# Fitting a helical minibinder to a bacterial acyl-CoA dehydrogenase

The starting design is a 73-residue minibinder that lays two of its helices against a bacterial protein of the acyl-CoA dehydrogenase family. All structures and binding outcomes described here are computed predictions, not measurements.

Target sequence: SELFFDNVVVPADGLLGGQEGQGFYQLMGDLPYERLIIGVSAVACMEGAYAATLDYVRERKAFGKPIAEMQNTKFKLAEVATQIMVGRAFMDRCVERIVAGELDTATASMAKLWGSEAQGRVLDELVQLHGGYGFMNDYLVTRMYADARVQRIYGGTSEIMKEVISRAL

Starting binder: MDWKRVREEAKDDWDLVSMILKGFSEGYRFRDKGAKEALRVLKEILESAKRKRDINLAFAVKSLIDLLERILR

On the binder's second helix, Trp14, Val17 and Leu21 gather around target Ile37, Lys22 leans on target Tyr33, and Phe24 meets target Val99. On its fourth helix, Phe59 covers target Ala44 and Gly48, while Leu64, Leu67 and Ile71 surround target Val95. Among these largely nonpolar contacts, binder Ser63 hydrogen-bonds to target Arg88, and binder Arg70 forms a salt bridge with target Asp92.

Each step mutates the working design, meaning the best binder so far. Residues belong to the binder unless marked as the target's.

## Across both helices

The first step puts glycine in place of Ser18, arginine in place of both Lys22 and Asn56, and tyrosine in place of Leu67. Predicted affinity falls sharply, and no reliable pose emerges. Glycine may loosen the helix, and tyrosine may crowd leucine's spot by target Asp92 and Val95, but the effects cannot be separated.

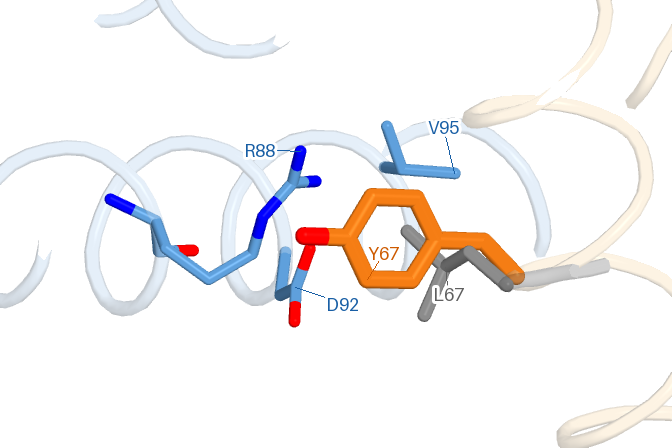
Tyrosine (orange) in place of Leu67 (gray), overlaid on the earlier pose beside target Arg88, Asp92 and Val95 (blue). These views use one predicted model apiece and draw its polar contacts as dashes; some don't hold up in repeat predictions, and the text doesn't count them.

## Beside target Ser41 and Ala44

With glutamine in place of Asn56, predicted affinity rises. Asparagine simply rests against target Cys45. Glutamine keeps that contact, adds target Ala44 and hydrogen-bonds to both the side chain and backbone of target Ser41. Its extra carbon probably brings the amide within reach of these partners. The binder also shifts, moving Phe59 off target Met144 and against target Glu47. Gln56 joins the working design.

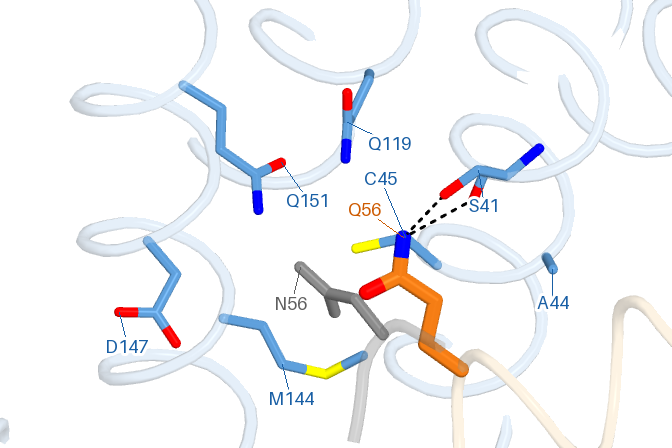
Glutamine in place of Asn56, near target Ser41, Ala44 and Cys45.

Next come leucine in place of Phe24, tyrosine in place of Phe59, glutamine in place of Leu64 and lysine in place of Arg70. The variant comes out far behind in the prediction. Positions 24 and 64 give up their packing on target Val99 and Val95, and lysine drops the salt bridge that Arg70 now makes with target Glu96. Losing so much along one target helix plausibly explains the result.

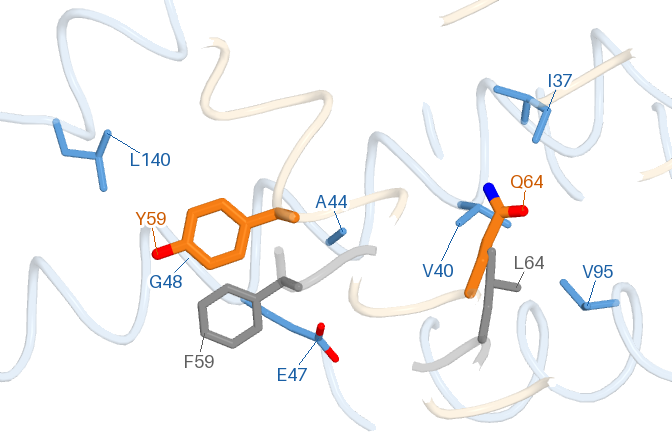
Tyrosine in place of Phe59 and glutamine in place of Leu64, with target Val40, Ala44, Gly48 and Val95.

Tyrosine in place of Phe59, taken alone, leaves predicted affinity about the same. Either ring lies across target Ala44, Glu47 and Gly48, so the hydroxyl seems tolerated, and the previous loss likely involves the other mutations. The working design keeps phenylalanine.

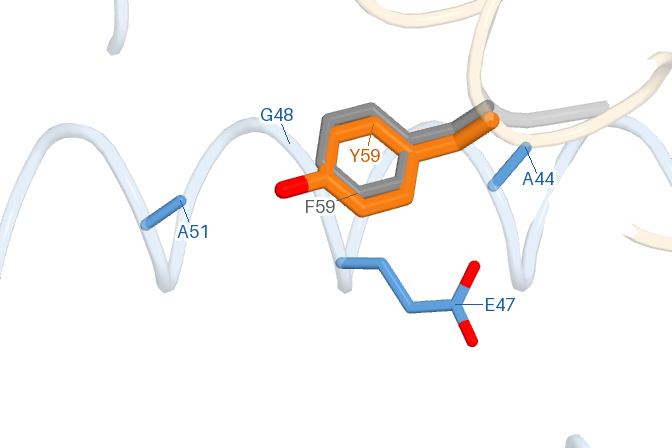
Tyrosine in place of Phe59, beside target Ala44, Glu47, Gly48 and Ala51.

## From target Arg88 to Val99

Another step combines leucine in place of Lys22, alanine in place of Ile55, tryptophan in place of Ala60 and isoleucine in place of Ser63. Predicted affinity falls steeply, with no dependable placement of the binder. Isoleucine cannot supply serine's hydrogen bond to target Arg88, and tryptophan may not fit where alanine grazes target Val40 and Ala44.

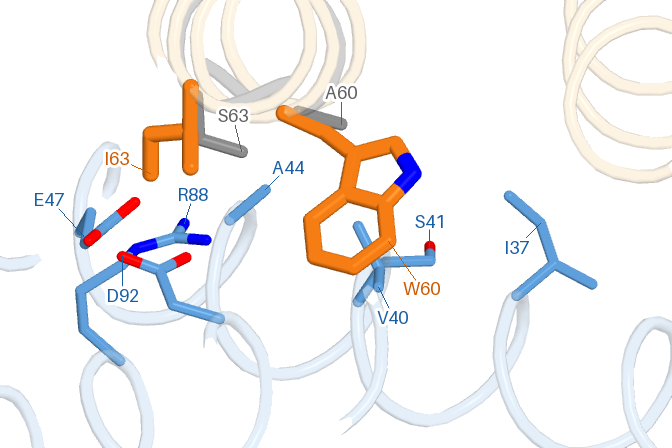
Tryptophan in place of Ala60 and isoleucine in place of Ser63, overlaid on the earlier pose near target Val40, Ala44 and Arg88.

With tyrosine in place of both Leu21 and Phe24, arginine in place of Leu68 and aspartate in place of Ile71, the design lands far behind in the prediction. Its pose is uncertain. The original side chains are nonpolar and face target Ile37, Glu96, Ile98 and Val99. Hydroxyls and charges probably suit this mostly greasy surface poorly, and target Glu96 could repel the aspartate.

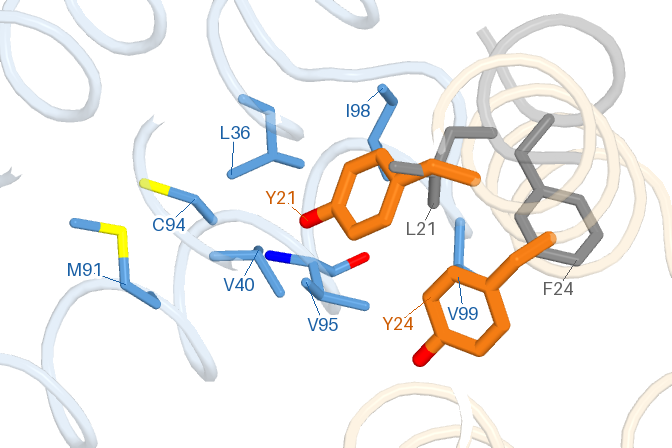
Tyrosines in place of Leu21 and Phe24, overlaid on the earlier pose near target Val95, Ile98 and Val99.

Aspartate in place of Ser63 makes predicted affinity fall. The hydrogen bond to target Arg88 becomes a salt bridge, but the new negative charge also sits close to target Glu47. The pose shifts, and Gln56 loses its bond to the backbone of target Ser41. Repulsion may outweigh the attraction, since a charge feels all its neighbors. Serine stays.

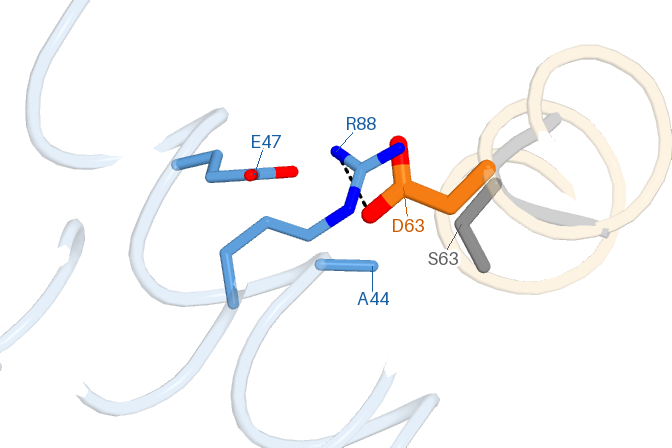
Aspartate in place of Ser63 near target Ala44, Glu47 and Arg88, with the old binder overlaid on the new pose.

The next variant carries arginine in place of Lys22, isoleucine in place of Phe24, aspartate in place of Ala60 and leucine in place of Ile71. It trails far behind in the prediction and has no trustworthy pose. One possible cost is burying aspartate beside target Val40 and Ala44, which cannot offset its charge.

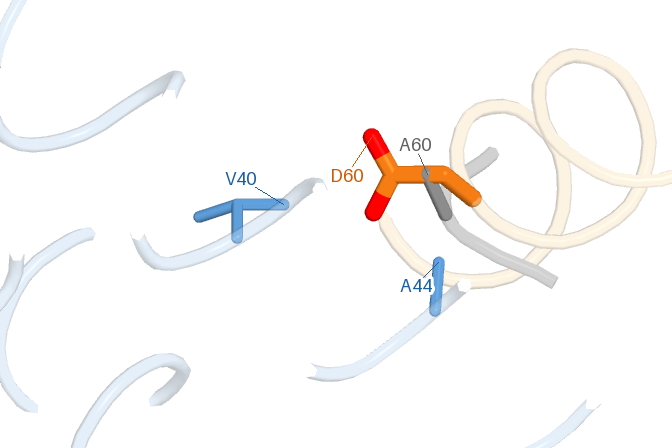
Aspartate in place of Ala60, beside target Val40 and Ala44.

Methionine in place of Phe30, glycine in place of Gln56, phenylalanine in place of Leu64 and glutamine in place of Ile71 together bring a large fall in predicted affinity. The new contacts are too uncertain to read. Glycine removes the amide that bonds to target Ser41, while the other mutations may disturb packing on target Val95, Glu96 and Val99.

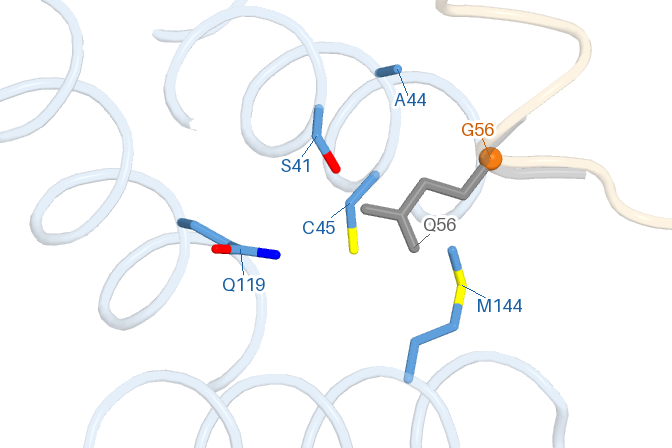
Glycine in place of Gln56, overlaid on the earlier pose near target Ser41, Ala44 and Cys45.

## Around target Tyr33 and Ile37

With arginine in place of Trp14, predicted affinity holds roughly level. Tryptophan packs against target Ile37 and Ser41, whereas arginine only brushes the former, and Gln56 again loses its bond to the target backbone. Leu21 and Ser25 gain contact with target Tyr33, which may compensate. The mutation is not kept.

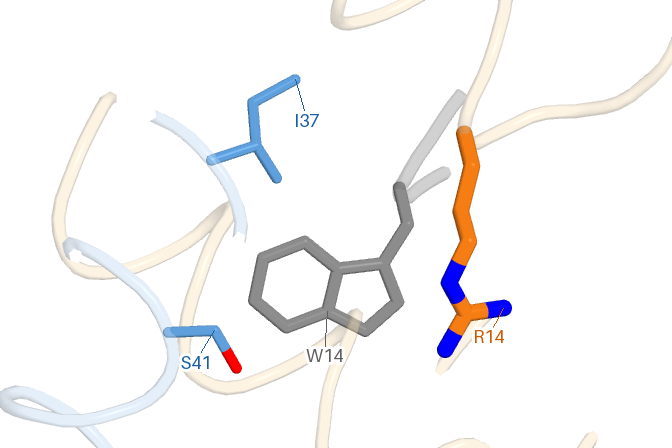
Arginine in place of Trp14, beside target Ile37 and Ser41.

Alanine in place of Ser18 comes out about even in the prediction. Serine skims target Tyr33 and Ile37, while alanine settles against the tyrosine in a shifted pose. So small a contact apparently adds little, and the working design retains serine.

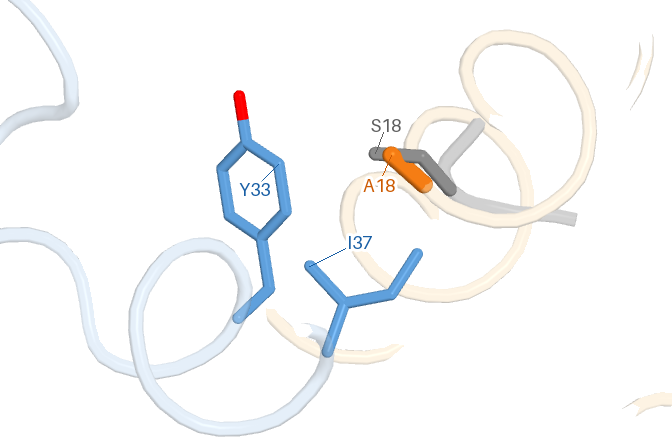
Alanine in place of Ser18, beside target Tyr33 and Ile37.

## Target Tyr33, Val99 and the Ala44 patch

This step brings glutamine in place of Lys22, threonine in place of Phe24, leucine in place of Gln56 and asparagine in place of Phe59. Predicted affinity falls a long way. Gln22 gains a hydrogen bond to target Tyr33, but Thr24 hardly reaches target Val99, Leu56 loses the bonds to target Ser41, and Asn59 keeps only target Ala44. One new bond seems unable to repay those losses.

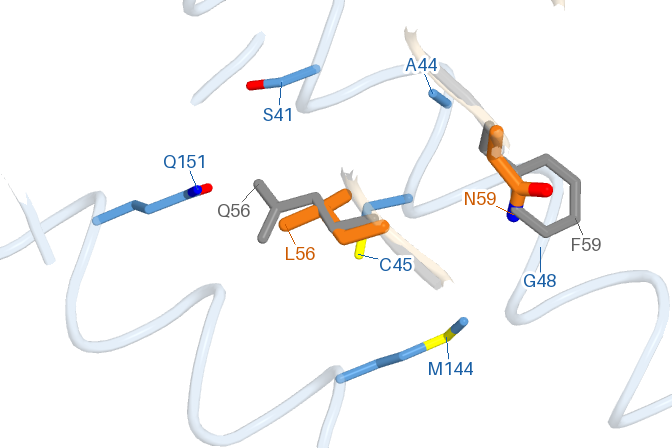
Leucine in place of Gln56 and asparagine in place of Phe59 near target Ser41, Ala44, Cys45 and Gly48, with the old binder overlaid on the new pose.

A variant with phenylalanine in place of both Trp14 and Gln56, lysine in place of Phe59 and isoleucine in place of Leu68 comes out far behind in the prediction. Lys59 gives up the ring's contacts with target Glu47 and Gly48. Yet Phe56 finds target Ile38 and Val150 and has a backbone hydrogen bond with target Ser41, so the contacts do not readily explain so large a fall.

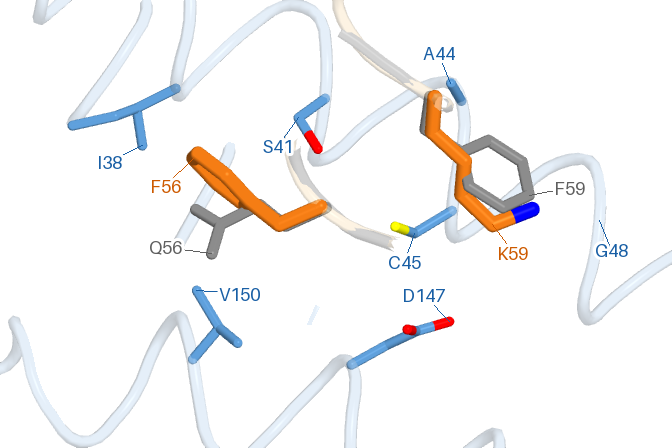
Phenylalanine in place of Gln56 and lysine in place of Phe59 near target Ile38, Ser41, Ala44 and Val150, with the old binder overlaid on the new pose.

With tryptophan in place of Lys22, threonine in place of Phe24 and tyrosine in place of both Ser25 and Ile71, predicted affinity falls heavily. No convincing pose remains. The new rings may be too bulky beside target Tyr33, Ile98 and Glu96, while threonine offers target Val99 less to pack against.

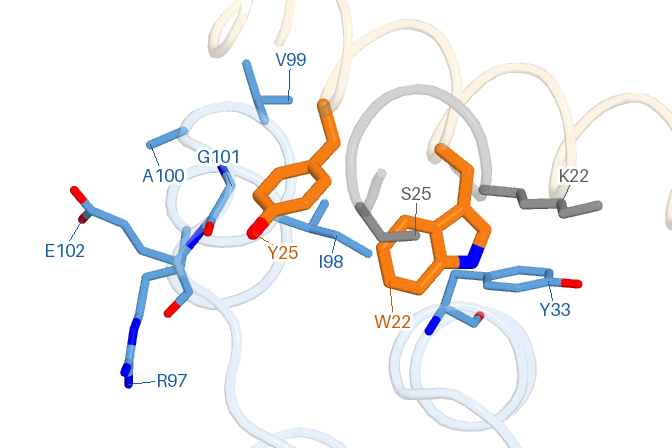
Tyrosine in place of Ser25 and tryptophan in place of Lys22, overlaid on the earlier pose near target Tyr33, Ile98 and Val99.

Another step combines alanine in place of Ser18, valine in place of Lys22, lysine in place of Phe30 and tyrosine in place of Phe59. It comes out ahead in the prediction. Ala18 meets target Ile37, Val22 touches target Asp30 and Tyr33, Lys30 leaves target Val99, and Tyr59 keeps the old ring's contacts. As the pose shifts, Leu21 and Ser25 move onto target Tyr33, with the serine forming a hydrogen bond.

A closer fit around that tyrosine may explain the gain. Ala18 and Tyr59 each change little alone, and Val22 and Lys30 are never tested separately, so no single mutation earns the credit. All four enter the working design.

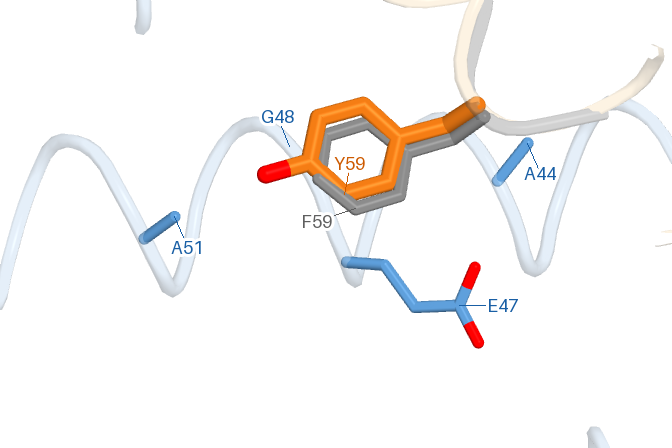
Tyrosine in place of Phe59 near target Ala44, Glu47 and Gly48, with the old binder overlaid on the new pose.

## The whole interface

The best design overall carries Ala18, Val22, Lys30, Gln56 and Tyr59. Its predicted affinity is higher than the starting design's, and its interface is modelled with confidence.

Final binder: MDWKRVREEAKDDWDLVAMILVGFSEGYRKRDKGAKEALRVLKEILESAKRKRDIQLAYAVKSLIDLLERILR

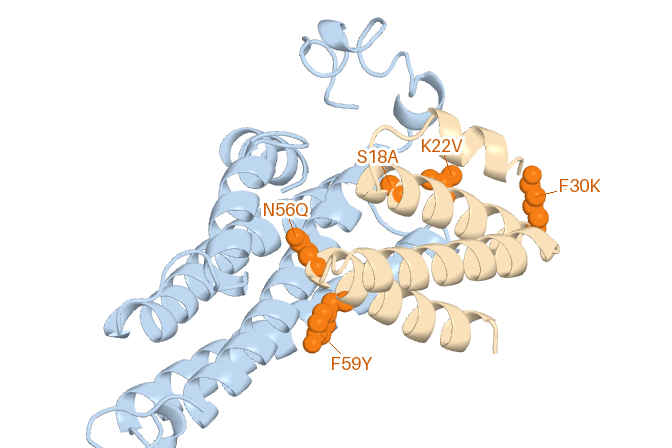
The final complex, with the target pale blue, the binder pale orange and side chains that differ from the start as orange spheres.

The predictions favor a broad nonpolar face with a few well-placed, neutral hydrogen-bonding groups. The clearest evidence is on the fourth helix, where glutamine at 56 reaches target Ser41 and outperforms asparagine, and serine at 63 outperforms aspartate beside target Arg88 and Glu47. At 59, either phenylalanine or tyrosine covers target Ala44 and Gly48. Leu64, Leu67 and Ile71, joined by Phe24, supply nonpolar packing around target Val95 and Val99.

On the second helix, the favored arrangement sets modest nonpolar side chains at 17, 18, 21 and 22 against target Tyr33 and Ile37, with serine at 25 bonding to the tyrosine. Position 14 tolerates arginine as well as tryptophan.

The predictions argue against a negative charge near target Glu47. More tentatively, because these mutations come in groups, they also disfavor bulk or charge at 60, losing the ring at 24 or 59, and polar side chains at 64 and 71.